Substitutions in a minibinder against an Actinomycetes VOC domain-containing protein

The target is a VOC domain-containing protein from Actinomycetes: MAVTAMLSHVGVCVSDLAASKLFYSRVFGFEETYSRRVGNDFARLMQRPSLDVEVCVLTLGRQRIELVHHYSPDPVVEPVRATNTIGYTHVAIYVPDVAATAALAEHHGGRVLWETHTELDVAGEHREYLYVMDPDSVRIELIRGLPLG

The starting minibinder is: GESEEKAREAFFEKNPPKVVRAYLQIALDEPKEKAEKVLEKMQSDPLLQKALGKFIEKNPEEFAEIVKEYERKFQ

A model of the two together, with the target as the first chain:
Amino acid sequence: MAVTAMLSHVGVCVSDLAASKLFYSRVFGFEETYSRRVGNDFARLMQRPSLDVEVCVLTLGRQRIELVHHYSPDPVVEPVRATNTIGYTHVAIYVPDVAATAALAEHHGGRVLWETHTELDVAGEHREYLYVMDPDSVRIELIRGLPLG
Amino acid sequence: GESEEKAREAFFEKNPPKVVRAYLQIALDEPKEKAEKVLEKMQSDPLLQKALGKFIEKNPEEFAEIVKEYERKFQ
């Protein structure tokens, strides 16, 4: 049996687990496949003396987003960072219709970054890009077009 | 800001049928109370209102079918 690395999920810390579940499910079609309240058994992993969190795994095909809500320690909110800030920047999701997805994102508590709307031809195919923010200002790149590579 | 609103206006003007269909589908997919709020937004937002008018003018039969579907669900 070959053992290779596989990307399991992207973690997203959220302020309101119910709102975020609805956002990702209604906007993109993710489904909740796992949920658990976890405590001090994971405190060392999180580099904390104690921990009380709820995690929810949302799945779409083989892709997973893990929503994490902290009951303790309290969640921390930071300003939205510029896209050239070193570190994580965004998650990209292929969607069949950028306009429809943008409307859904706005309806479910997200925000659309209209100034980022971009259309161009790549390898003979018209592609469309738009950034949206989830309810906690997590940056999501919407892409319409066939996967490249 | 002012540049963000101008970009939104450009997006809506480029794709009026796509935008209108998206909001009408959201209304059809919600319970009555939330659907009414979506339709109210479409009538009060100048860009959505303008896009809706263009959609009705160019796609009157499609709009009529959407209205029938809404009436079936909520009546």

All structures here, and every verdict on whether a change strengthens, weakens or maintains binding, are computed rather than measured.

1. With P16Q+V19L in the binder's first helix, predicted binding comes out stronger than for the starting design. Position 16 makes no lasting target contact as either residue, but L19 reaches target A99, which the shorter valine does not. Binder N15 also settles against A99 and binder F11 gains target L130, while S3 and E4 let go of target E115. Better nonpolar packing may explain the gain, though removing a proline from a helix could help too. This mutant becomes the parent.

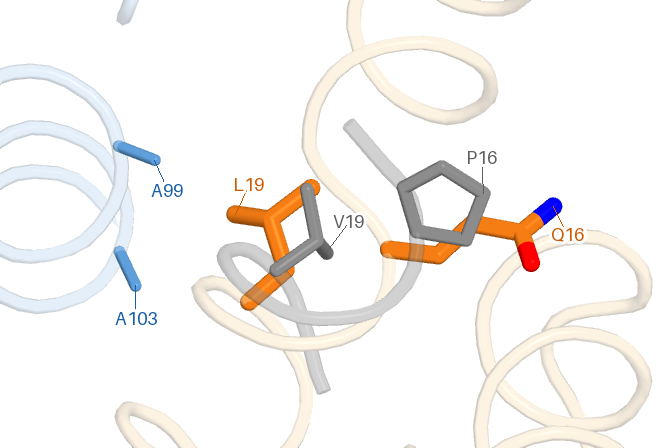
V19L and P16Q near target A99 and A103, with old side chains in gray, new ones in orange and target residues in blue. Throughout, dashed lines are the polar contacts of just the one model drawn; only those that persist from model to model count as bonds in the text.

2. The F12Y+I26V mutation severely compromises predicted affinity. Y12 lies against target W114 just as the phenylalanine does. The clearer change is at binder position 26, where isoleucine spans target A103, L104 and H107, and valine, one carbon smaller, reaches only H107. Binder F11 also loses target V98. The thinner packing is a likely cause, although the new hydroxyl at position 12 may share the blame. The parent is kept.

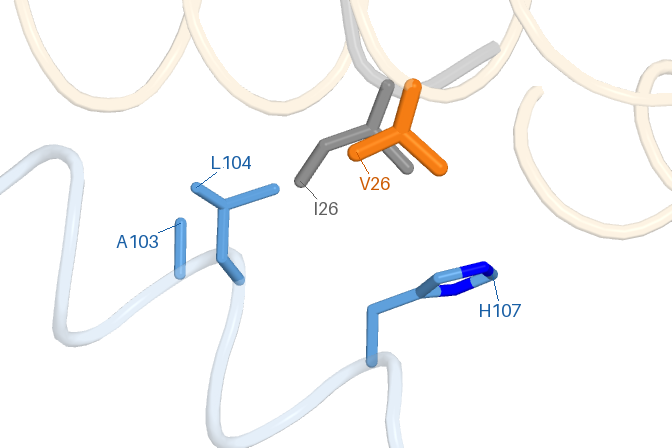
I26V beside target A103, L104 and H107.

3. What R8I+K18L produces in the model is much weaker binding. I8 keeps the arginine's contact with target W114 and adds E115, but L18 only grazes target D97 and A99, whereas the lysine rests on A99. Binder A7 comes off target W114, and F11 off target V98 and L130. Trading long, flexible charged side chains for branched hydrophobic ones seems to unseat their neighbors, and neither substitution is kept.

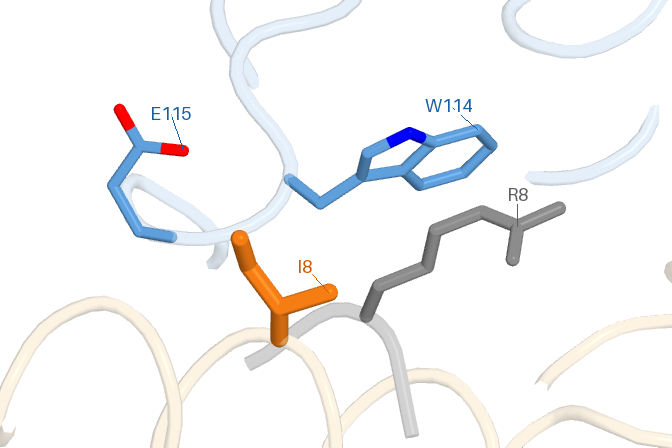
R8I with target W114 and E115.

4. With E4K+A7V, computed binding comes out far weaker than for the parent. Binder E4 sits near the like charge of target E115, so a lysine looks attractive on paper, yet K4 hardly reaches E115 and gives up the contact with target W114. V7 likewise keeps only E115, where alanine touches both. I suspect that leaving the tryptophan costs more than relieving the repulsion returns.

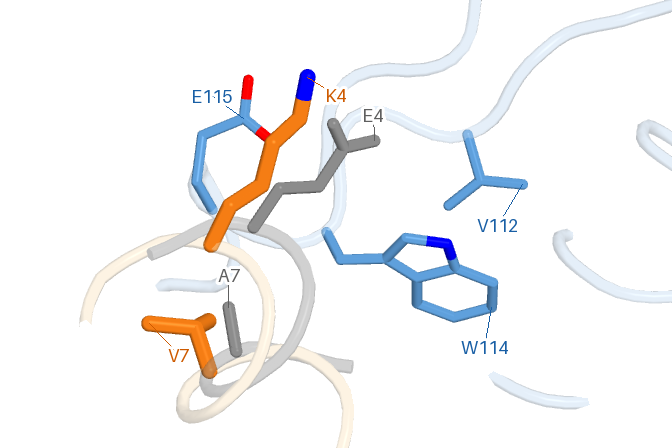
A7V and E4K near target V112, W114 and E115.

5. The R8N+N15D mutation is predicted to cut affinity sharply. The short N8 merely brushes target W114, against which arginine packs, and D15 loses the asparagine's contact with target A99. Binder A7 also leaves W114, and F11 leaves target V98 and A99. New contacts from binder L19 to target W114 and from K41 to target E106 evidently do not compensate.

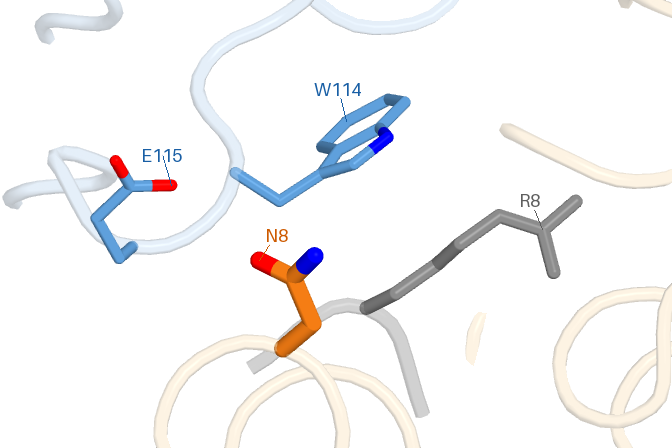
R8N next to target W114 and E115.

6. What A22I+I26Y produces is a large drop in predicted binding. I22 sits on target A100, as the alanine does. Y26 hydrogen bonds to target H107 and H108 and still touches L104, but no longer covers A103. Meanwhile binder E30 loses its hydrogen bond to H107, and K18 and F11 lose target A99 and V98, respectively. The added polar contacts appear to be a poor exchange for the parent's fit.

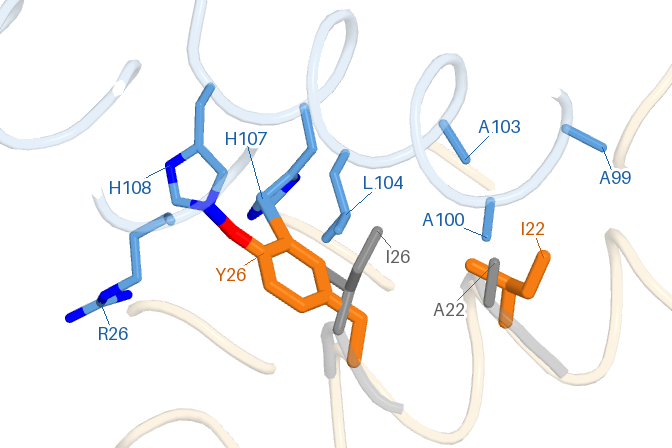
I26Y and A22I among target A100, A103, L104, H107 and H108.

7. With Y23N+K58E, modelled binding comes out stronger than for the parent. Y23 leans on target A103 and hydrogen bonds to target E106, whereas N23 only skims A103. Position 58, in the binder's third helix, has no stable target contact before or after. Binder E4 regains a backbone hydrogen bond to target E115 and their charges are no longer close, but K41 loses its salt bridge to target E106. These mixed changes do not really explain the gain. Both substitutions pass into the new parent.

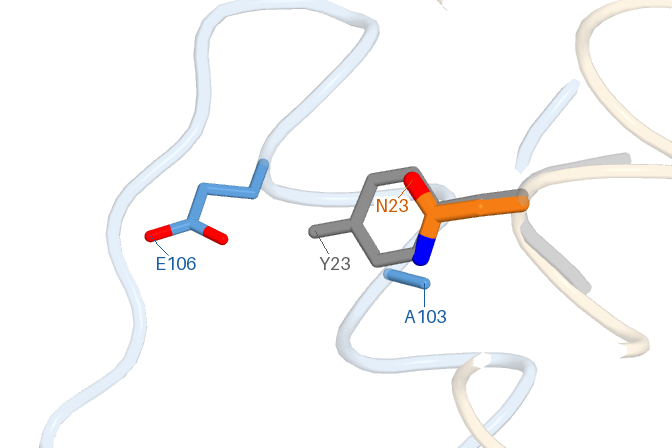
Y23N with target A103 and E106.

8. The I26V+E30M mutation greatly lowers expected affinity. In the parent, E30, in the loop after the first helix, forms a salt bridge with target R26 and a hydrogen bond with target H107. Methionine keeps neither and only grazes H107 and H108, while binder V26 loses target A103. Binder N23 and V38 pick up contacts with H107, apparently too little to replace the charge pair and the packing.

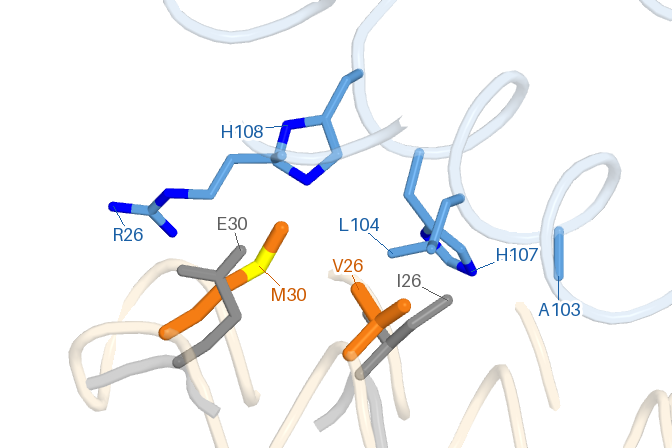
I26V and E30M near target R26, A103, L104, H107 and H108.

9. What F11I+E30A produces is far weaker predicted binding. The mutant cannot be placed reliably on the target, so only the old contacts can guide us. The ring of binder F11 nestles among target V98, A99, W114, H117 and L130, a patch that isoleucine probably cannot fill. Alanine also removes the carboxylate that engages target R26 and H107, and either loss could be decisive.

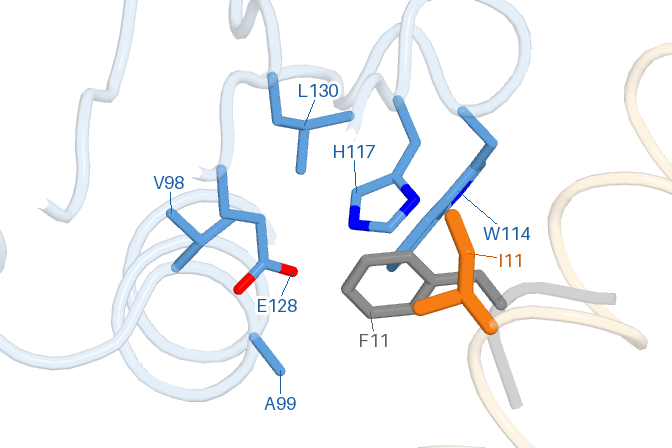
F11I amid target V98, A99, W114, H117 and L130.

10. With R8W+L19F, computed binding falls far below the parent's. Again no trustworthy bound arrangement emerges. In the parent, R8 lies against target W114 and L19 against target A99. Large, rigid rings may crowd a helix face that already fits closely, but I cannot tell which substitution does the damage.

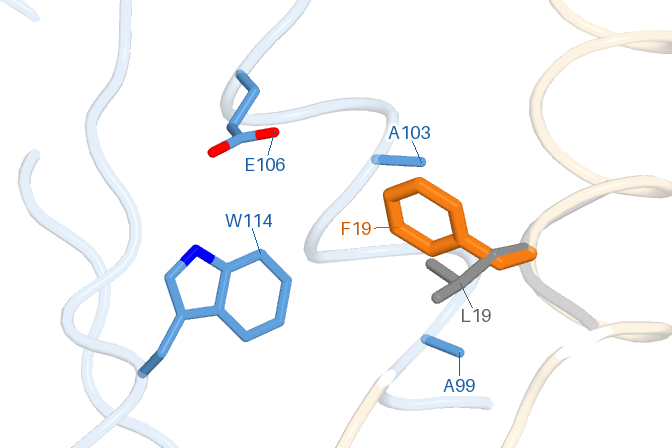
L19F near target A99, A103, E106 and W114.

11. The R8Y+E30T mutation badly compromises modelled affinity. Y8 still contacts target W114, but binder F12 no longer does, and E4 loses its backbone hydrogen bond to target E115 as their charges draw close again. T30 scarcely reaches target H107 and has no charge to offer target R26. As with methionine and alanine here, the missing carboxylate is a plausible contributor.

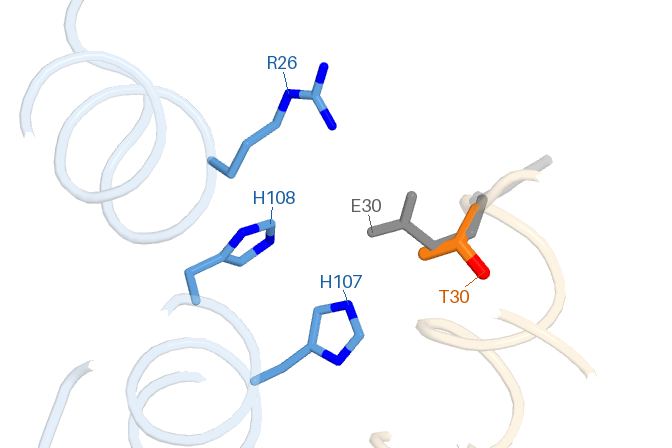
E30T with target R26, H107 and H108.

12. What R8V+K18D produces, by prediction, is much weaker binding. There is no dependable model of this complex, so the reasons are conjecture. Valine is short for reproducing the arginine's contact with target W114, and aspartate replaces a lysine lying on target A99 with a negative charge near target D97. Both are also poorer helix formers than the residues they replace.

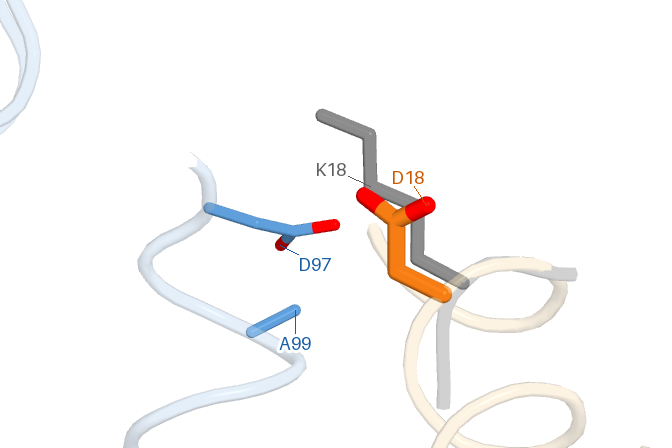
K18D, laid onto the parent's pose, beside target D97 and A99.

13. With R8H+F11H, predicted binding comes out far weaker than for the parent. This mutant's position on the target is also uncertain. Histidine keeps a ring at position 11, but a smaller and more polar one, presumably ill suited to the largely nonpolar patch around target V98 and L130. Both replaced residues touch target W114, so their effects may compound.

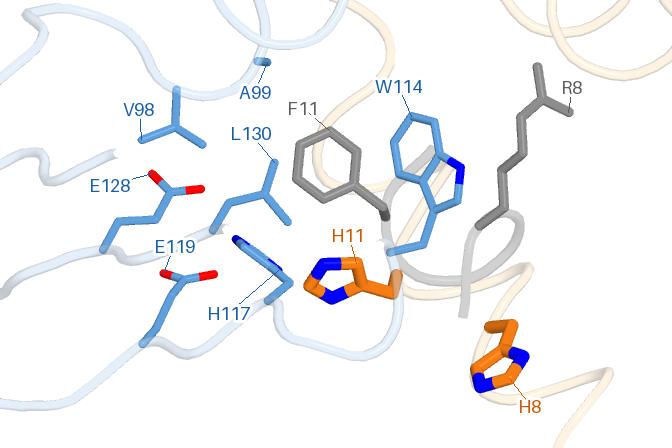
F11H and R8H, laid onto the parent's pose, with target V98, A99, W114, H117 and L130.

14. The E4H+I26F mutation steeply reduces computed affinity. H4 stays on target W114 and hydrogen bonds to target E115, though without the glutamate's backbone bond. F26 contacts target H107 and H108 but abandons A103 and L104, and binder E30 loses its hydrogen bond to H107. Tyrosine shows a similar shift, which suggests that an aromatic ring does not fit where the isoleucine sits.

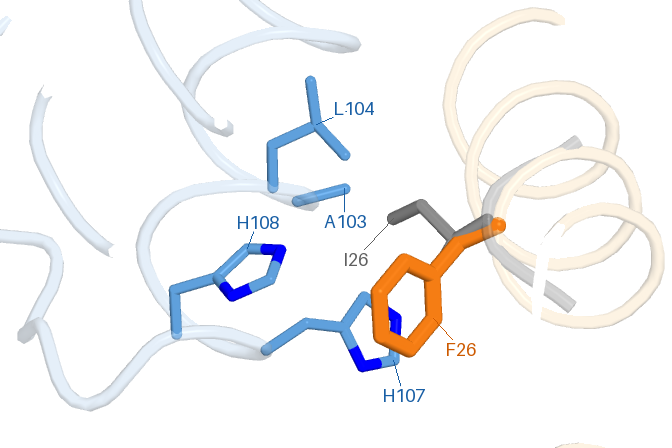
I26F against target A103, L104, H107 and H108.

15. What S3A+E61D produces is essentially unaltered predicted binding. Alanine lacks the hydroxyl of binder S3, and the hydrogen bond to target E115 goes, leaving only a glancing contact. Position 61, in the fourth helix, makes no persistent contact either way. That hydrogen bond at the tip of the first helix therefore looks dispensable. The parent stays unchanged.

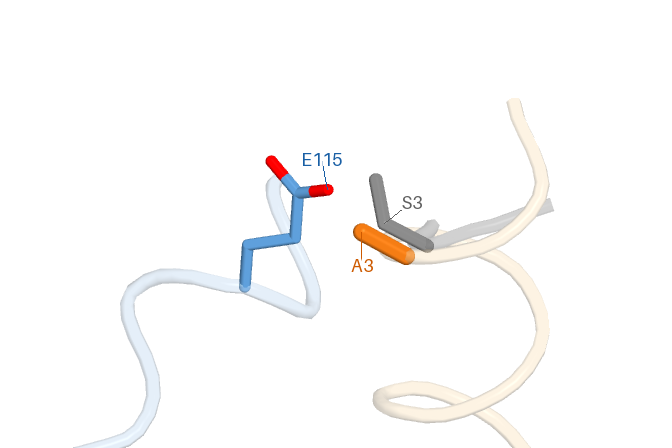
S3A beside target E115.

16. With M42F+V67L, modelled binding comes out about equal to the parent's. These positions lie in the binder's second and fourth helices, and neither holds a contact with the target before or after. The larger hydrophobic side chains seem to be tolerated without adding anything, and they are not carried forward.

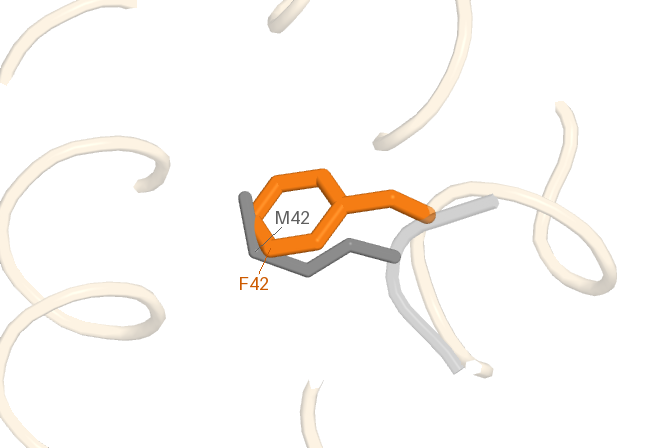
M42F, with no target residue close enough to be drawn.

17. The K14R+V38H mutation compromises predicted affinity. R14 preserves the lysine's salt bridge with target E119, and H38, in the second helix, touches target H107 as lightly as the valine does. The contacts do not account for this loss, and the parent is retained.

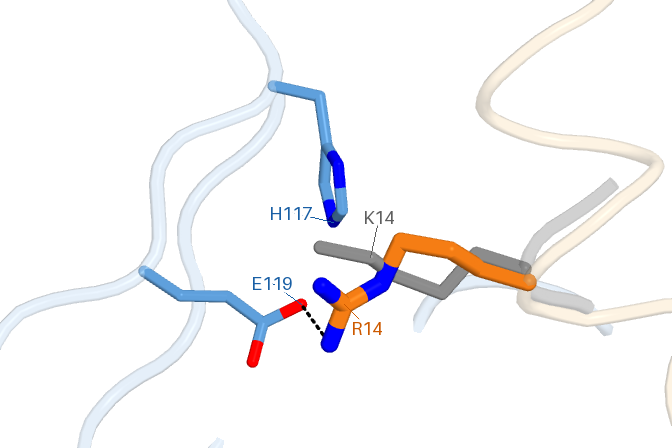
K14R with target H117 and E119.

The best design is mutant 7, which carries P16Q+V19L+Y23N+K58E and is predicted to bind far better than the starting design: GESEEKAREAFFEKNQPKLVRANLQIALDEPKEKAEKVLEKMQSDPLLQKALGKFIEENPEEFAEIVKEYERKFQ

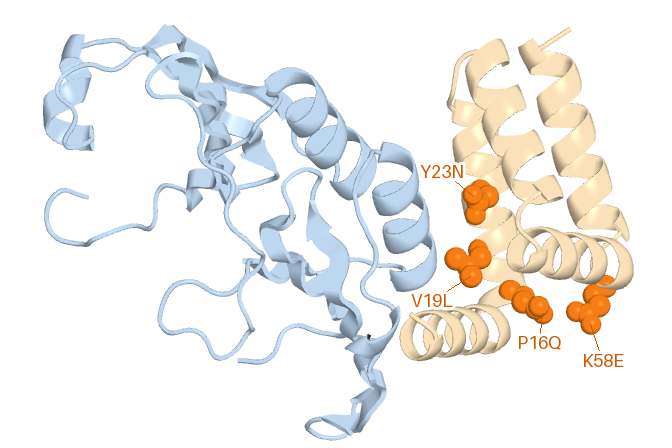
The whole final complex, with the target in pale blue, the binder in pale orange and the side chains that differ from the start as orange spheres.

For this target, the predictions favor one long helix laid across target W114, A99 and the stretch from A100 to H107. Binder F11 supplies a nonpolar aromatic ring for the patch formed by target V98, A99, W114, H117 and L130, while binder E4, a small A7, a long R8 and an aromatic F12 gather around the tryptophan. Binder N15, K18 and L19 cover target A99, and A22 meets target A100. At binder position 26, isoleucine is the only residue tried that spans target A103, L104 and H107. Complementary charges complete the interface, with binder K14 facing target E119 and a glutamate at 30 engaging target R26 and H107.

The predictions disfavor valine or an aromatic ring at binder position 26, loss of the carboxylate at 30, and the replacements tried for E4, R8, F11 and K18. They tolerate alanine at position 3, and removing the tyrosine at 23 accompanies a gain. Since all substitutions come in pairs, these assignments to single positions are inferences, but the overall pattern favors preserving the close packing of the first helix over adding bulk or hydrogen bonds.